Variants of a minibinder against ribosomal protein uS10

The target was uS10, a protein of the small ribosomal subunit, from Mesomycoplasma hyopneumoniae. The site on it comprised the C-terminal strand, a neighbouring helix and the loop that joins them, along with part of the N-terminal strand.

Target sequence: MNTTSIKIKLKSFDHRQIDAAAKKIILLARELNIETRGPVPLPTSRAIYTILRSVHINKKSREQFESRTHKRLVILKVLPTNQKLVTEKISRSQLPAGVWIEIEVS

Starting design, an 84-residue minibinder: SKEFEKFIYRVLYSFFLIVKKLKEKGYKPAFKLYFNPEGYVKIEIIGIDLKTGEIIYYLIPQRKVTSKEEREEVISKLVEILNQ

The predicted pose of the binder on its target:
């Protein structure tokens, strides 16, 4: 079994875009008859920003803003015979704007 | 764009080649490509020598690669790594 593992982590503020992107990746893997795991929802990241709201004399206030990043993981197990075709399909997948893609090859 | 798609293809394909080469030299490799359709990329190459614990790390920081020259600079660095 001489496979290369490709982990594709998708990140977006918009869960609809990330689900569409994951579906595209799963469909291309099925087209190539490649062993896949996922899509797996990963914990949503939260970022909290604290901003001083006012600079009046003798007064201080704080306000918090929240952003959420949705994540999905898809894992492909790629044989050497499929490496070139998989690479081509991934590069041409035209995933939605607003989706960051992390691809790990190991 | 078609040019960005070709760039991503070349980067990913070189990852496969470099991963194979590093494994043959006794490293445990990991290559990470971060990108979005707007043309932003970040590349990390990590290798750990299984005998000594030595770490190889190469970083192309997050940047937008909008010109042919910028894309070819990234590819040239990957080719350099492959030829070591």
């Amino acid at each position: 079994m001489n496979t290369t593992s490709i982990k594709i982590k998708l990140k977006s503020f918009d869960h609809r875009q990330i689900d569409a992107a994951a579906k595209k990746i799963i469909l291309l893997a099925r087209e190539l008859n490649i062993e896949t795991r996922g899509p797996v929802p990963l914990p949503t990241s939260r970022a909290i920003y604290t901003i001083l709201r006012s600079v009046h004399i003798n007064k201080k206030s704080r306000e918090q803003f929240e952003s959420r990043t949705h994540k999905r993981l898809v894992i492909l197990k790629v044989l050497p015979t499929n490496q070139k075709l998989v690479t081509e399909k991934i590069s041409r997948s035209q995933l939605p704007a607003g989706v960051w893609i992390e691809i790990e090859v190991s | 764009s078609k040019e960005f798609e070709k760039f991503i293809y070349r980067v990913l394909y070189s990852f496969f080649l470099i991963v194979k080469k590093l494994k043959e030299k006794g490293y445990k490799p990991a290559f990470k490509l971060y990108f979005n359709p707007e043309g932003y990329v970040k590349i990390e190459i990590i290798g750990i020598d299984l005998k000594t614990g030595e770490i190889i790390y190469y970083l192309i920081p997050q940047r937008k690669v909008t010109s042919k020259e910028e894309r070819e600079e990234v590819i040239s660095k990957l080719v350099e790594i492959l030829n070591q």

All structures here were modelled rather than measured, so every effect on binding should be read as a prediction.

In the starting design, the binder's first strand ran alongside the target's last strand, with backbone hydrogen bonds from binder F31, L33 and F35 to target V105, I103 and I101, respectively. The binder's first helix lay against the target helix from Q83 to S91 and also reached target I103 and V105. Each mutant was made from the best design so far and compared with it.

1. N36F replaced an asparagine at the end of the binder's first strand, where it had rested against target W100. The mutant was predicted to bind far more weakly, and the starting design was retained. No reliable bound arrangement emerged, so the phenylalanine's contacts were unknown. An aromatic ring can pair well with tryptophan, but this position, just ahead of a loop, may have needed the smaller size or turn-forming tendency of asparagine.

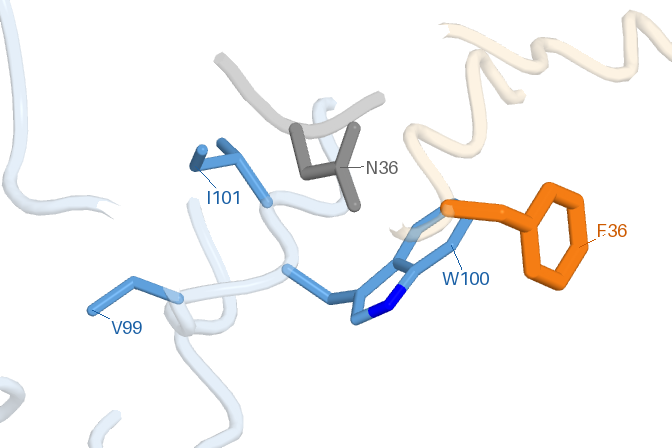
N36F laid onto the earlier design's pose near target V99, W100 and I101, with the old side chain in gray, the new one in orange and the target's residues in blue. The close-ups each come from a single predicted structure, whose polar contacts are dashed; a bond that most other predictions lack is treated as absent in the text.

2. F35R put arginine into the binder's first strand, in place of a phenylalanine that had shared a backbone hydrogen bond with target I101 and pressed against I101 and I103. Predicted binding was much weaker, and the mutation was dropped. The binder could no longer be placed on the target with confidence. A likely cause was the cost of burying a charged group beside two isoleucines, which offer nothing to replace the water it loses.

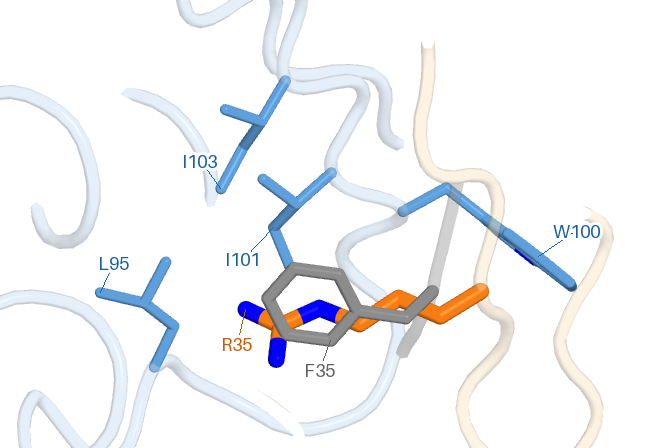
F35R superimposed on the earlier design's pose, with target L95, W100, I101 and I103.

3. Y34T exchanged a tyrosine in the same binder strand, in contact with target E102, for the smaller threonine. This mutant was predicted to bind more tightly and became the best design so far. The threonine touched target W100 instead of E102. Because threonine branches at its beta carbon and favors an extended backbone, it may have steadied the paired strand, although the new contact could also have contributed.

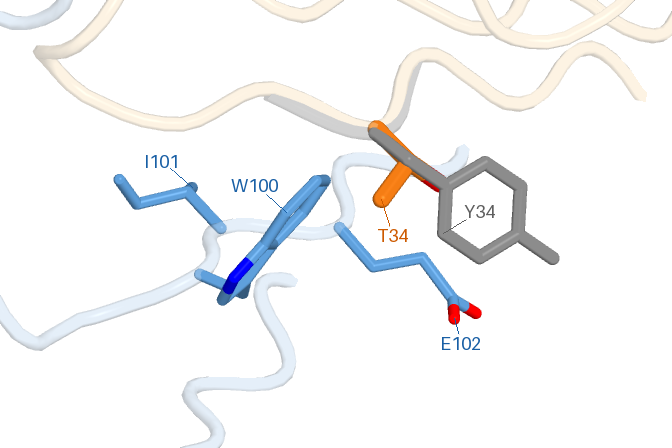
Y34T beside target W100, I101 and E102.

4. F15D introduced aspartate into the binder's first helix, where phenylalanine had leaned on target V105. The result was a large loss of predicted affinity, so the phenylalanine stayed. Modelling gave no trustworthy complex. Aspartate is short, charged and unfavorable in the middle of a helix, so it probably removed nonpolar cover from the target valine and may also have unsettled the binder itself.

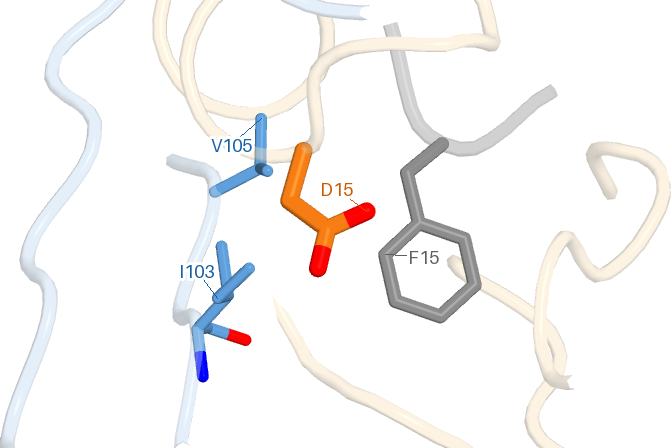
F15D laid onto the earlier design's pose, next to target I103 and V105.

5. F15W placed a larger aromatic ring at that same binder position, again replacing the phenylalanine that touched target V105. The mutant was predicted to bind far more weakly and was set aside. Tryptophan reached target I103, E104 and V105, and binder K32 gained a contact with target E102. These added contacts did not explain the loss. One possibility was that the bulky ring fitted only at the cost of strain in the surrounding packing.

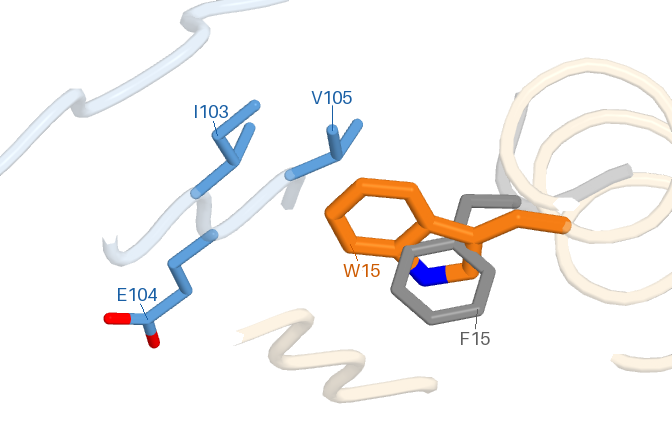
F15W with target I103, E104 and V105.

6. F16M altered the next residue of the binder's helix, a phenylalanine that had spanned target T4, I6, Q83 and V105. Binding was predicted to weaken, and the mutation was not kept. Methionine held on to target I6 and Q83 but missed T4 and V105, while binder E5 lost its contact with target S91. The broad ring appeared better able than a flexible chain to bridge the place where the target's two terminal strands and its helix met.

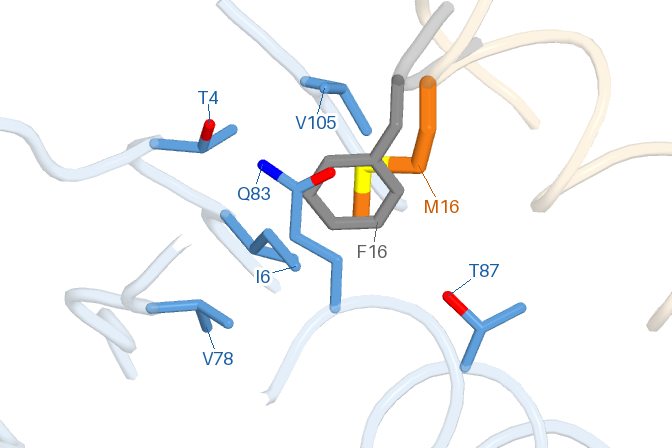
F16M among target T4, I6, V78, Q83, T87 and V105.

7. F15Y added a hydroxyl to the binder ring that lay against target V105. This mutant was predicted to bind more weakly and was discarded, though the loss was smaller than with aspartate or tryptophan. Tyrosine still touched target V105, and binder K32 shifted from target E104 to E102. Taken together, the substitutions at binder position 15 suggested a preference for a wholly nonpolar ring of about phenylalanine's size.

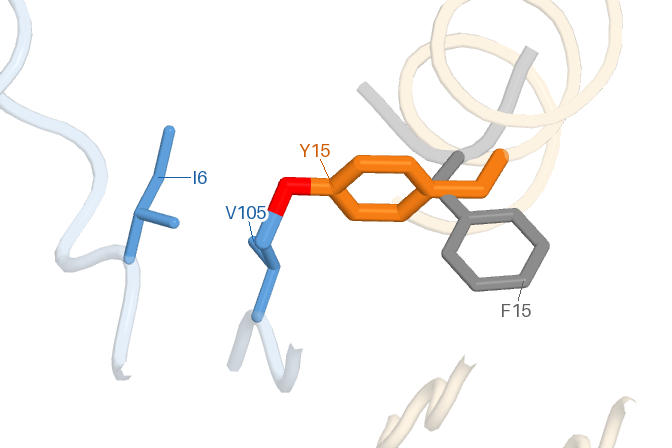
F15Y near target I6 and V105.

8. F16L substituted leucine for the binder phenylalanine that contacted target T4, I6, Q83 and V105. Predicted affinity fell, leaving the best design so far unchanged. Leucine touched only Q83 and T87 on the target helix and made no contact with either strand. As with methionine, being hydrophobic did not seem to be enough without the reach of the ring.

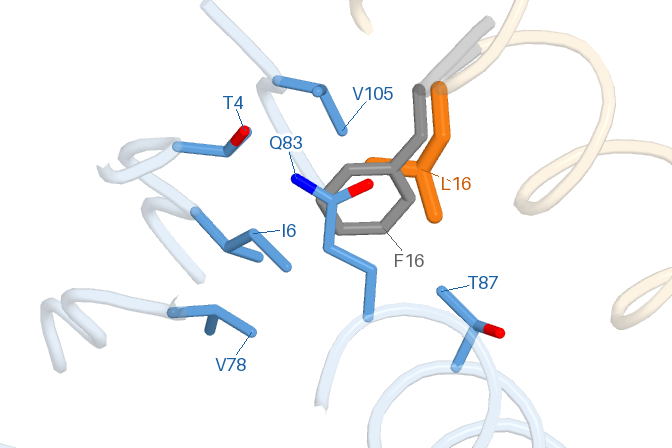
F16L among target T4, I6, V78, Q83, T87 and V105.

9. E5D shortened an acidic side chain near the start of the binder's helix, which in the best design so far touched target S91 and R92. The mutant was predicted to bind about as tightly as before, and glutamate was retained. Aspartate kept the contact with target S91 but not with R92, and binder K32 picked up target E102. Side-chain length seemed to matter little here, at least with the charge preserved.

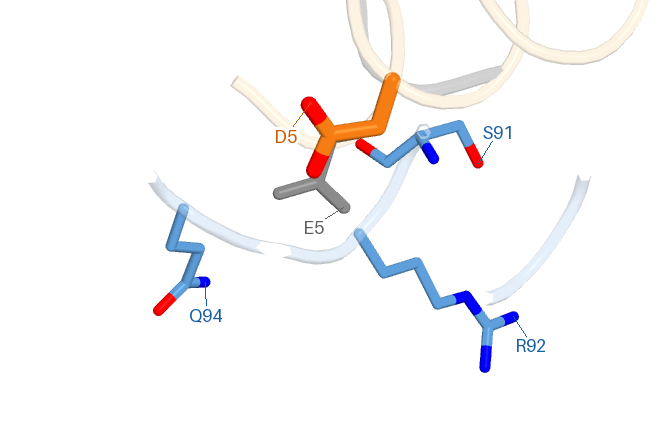
E5D beside target S91, R92 and Q94.

10. L33E put glutamate in the middle of the binder's first strand, where leucine had made a backbone hydrogen bond with target I103. Far weaker binding was predicted, and the mutation was rejected. No dependable placement of the binder was found. Glutamate can make the same backbone bond, so the trouble presumably lay in the side chain, whose charge may have disrupted nonpolar packing that held the strand in position.

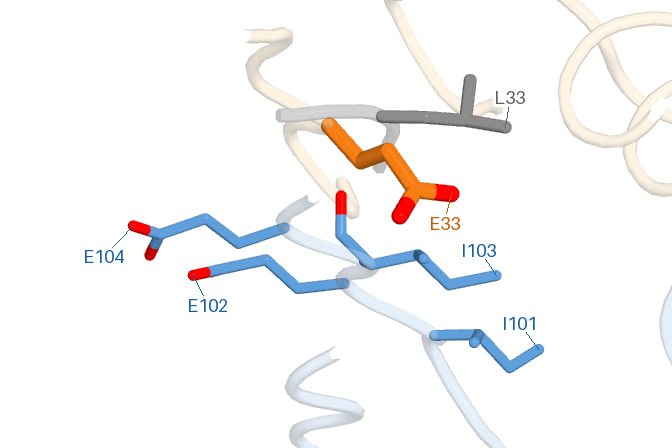
L33E overlaid on the earlier design's pose, along target I101, E102, I103 and E104.

11. F35Y added a hydroxyl to the binder phenylalanine that touched target I101 and I103 and was bonded through its backbone to I101. The mutant was predicted to bind more tightly, so F35Y was carried forward with Y34T. Tyrosine preserved both the bond and the packing with target I101, but no longer touched I103. Elsewhere, binder P37 gained target L95 and binder E5 lost target S91. Unlike arginine, tyrosine kept an uncharged ring here, and it may have seated the following binder loop better against the target, though the contacts alone did not settle the reason.

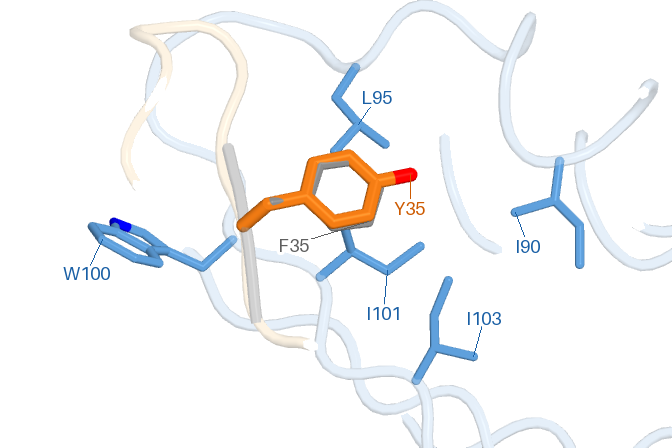
F35Y with target I90, L95, W100, I101 and I103.

12. F31A removed the ring from a residue of the binder's first strand whose link to the target had been a backbone hydrogen bond with V105. Predicted binding tightened, and this mutant, which also carried Y34T and F35Y, became the best design so far. Alanine kept the backbone bond while contacts shifted around it. Binder L12 moved from target I103 to S91, binder F16 reached target I103, and binder P29 met target S106. Binder Y13 and F15 lost their contacts with target K84 and V105, respectively. Removing a bulky group that had not packed against the target may have let the helix and strand settle into a better fit.

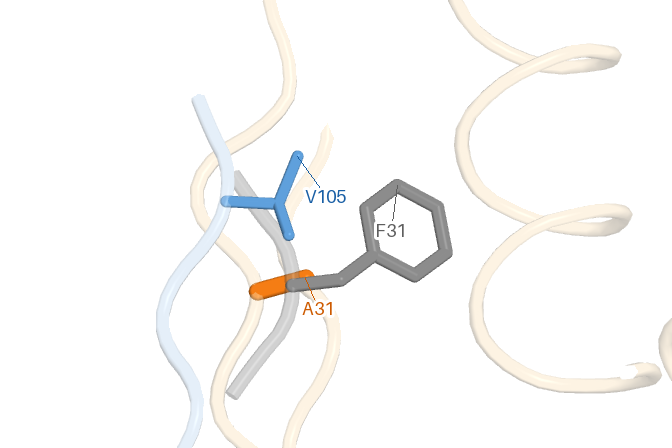
F31A next to target V105.

13. Y40R replaced a tyrosine in the binder's second strand that had lain against target W100. The mutant was predicted to bind much more weakly and was not taken further. Its position on the target was too uncertain for contacts to be assigned. Although arginine can stack on tryptophan, it apparently could not stand in for this tyrosine, whose ring may have supported the binder's own sheet as well as the interface.

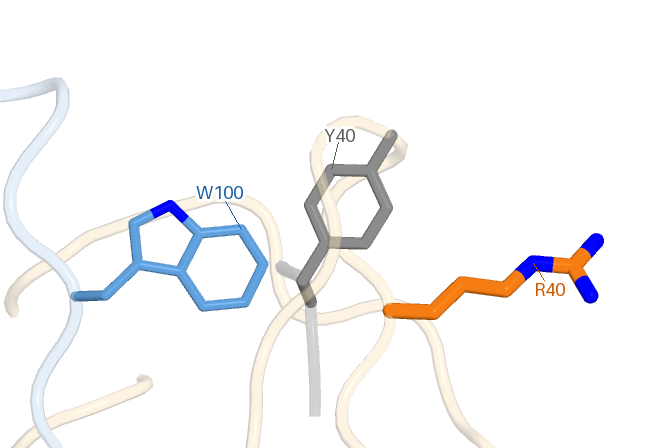
Y40R laid onto the earlier design's pose, beside target W100.

14. Y13M changed a tyrosine in the binder's helix that by then only grazed target T87. Predicted affinity was essentially unchanged, and the tyrosine remained. Methionine made contact with both K84 and T87 of the target. The added packing may have been too peripheral to matter, or it may have been offset by the cost of ordering a flexible side chain.

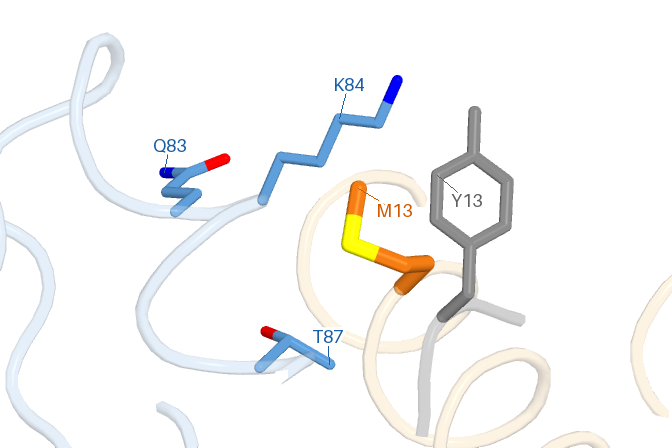
Y13M near target Q83, K84 and T87.

15. P37F put phenylalanine in the loop after the binder's first strand, where proline had touched target L95 and A97. The mutant was predicted to bind about equally well and was not adopted. The ring contacted target Q94, L95 and I101 and gave up A97. Any benefit from its larger surface may have been balanced by the loss of proline's rigidity.

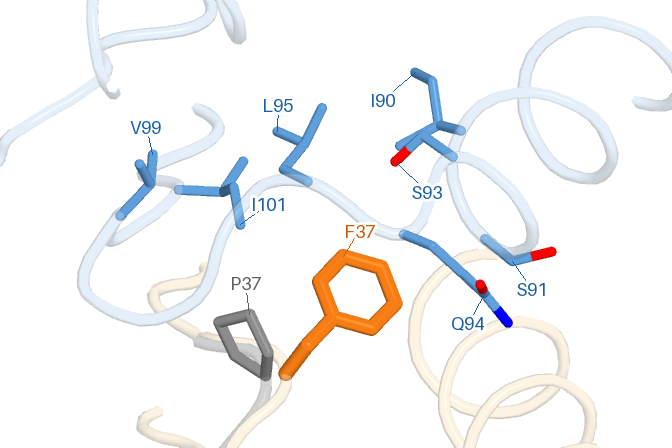
P37F with nearby target residues, including Q94, L95, V99 and I101.

16. Y35S replaced the binder tyrosine that both packed against target I101 and shared a backbone hydrogen bond with it. Binding was predicted to be far weaker, so tyrosine was kept. Serine maintained the bond but lost the packing. Binder E5, L12 and F15 regained target S91, I103 and V105, respectively, while binder L12, F16 and P29 lost target S91, I103 and S106. Alongside the arginine and tyrosine results, this suggested that position 35 needed an aromatic ring, and that a hydroxyl without one was of little use.

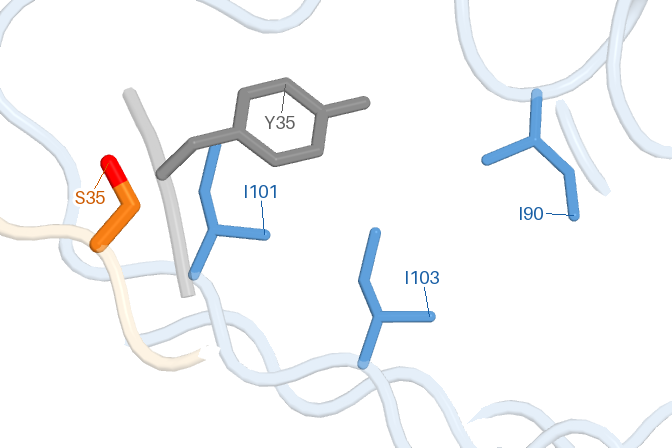
Y35S beside target I90, I101 and I103.

The best design overall carried F31A, Y34T and F35Y, all in the binder's first strand. It was predicted to bind far more tightly than the starting design, and its interface was modelled with confidence.

Final sequence: SKEFEKFIYRVLYSFFLIVKKLKEKGYKPAAKLTYNPEGYVKIEIIGIDLKTGEIIYYLIPQRKVTSKEEREEVISKLVEILNQ

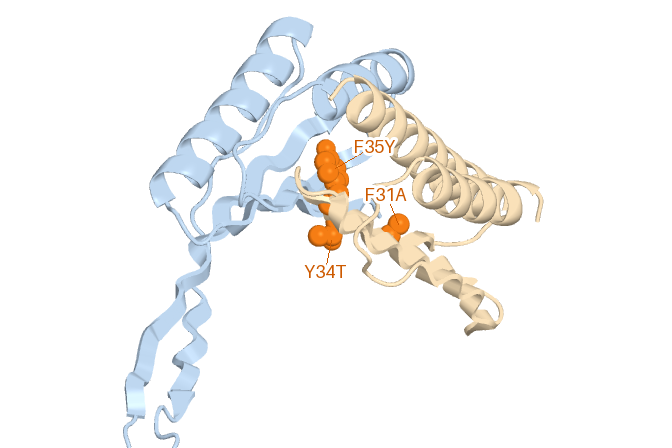
The whole final complex, with the target in pale blue, the binder in pale orange and the side chains that differ from the start as orange spheres.

The predictions favored a binder that paired a strand with target V105, I103 and I101 through the backbone of binder positions 31, 33 and 35. Along that strand they preferred a small residue at 31, nonpolar leucine at 33, threonine over tyrosine at 34, and an aromatic ring at 35, with tyrosine the best of those tried. Target W100 was surrounded by binder T34, N36, Y40 and Q62, with compact asparagine favored over phenylalanine at 36 and tyrosine over arginine at 40. On the binder's helix, phenylalanine was preferred at both 15 and 16, although only F16 still packed against the target in the final model. Binder I8, Y9 and L12 covered the target helix and binder K32 formed a salt bridge with target E102, but none of these was varied.

The predictions argued against placing a charge at binder positions 15, 33, 35 or 40, adding bulk at 15 or 36, and removing the ring at 16 or 35. Binder positions 5, 13 and 37 each tolerated the one substitution tried. Overall, the models favored side chains that suited the strand pairing and the nonpolar surface beside it, and extra contacts alone were a poor guide to tighter predicted binding.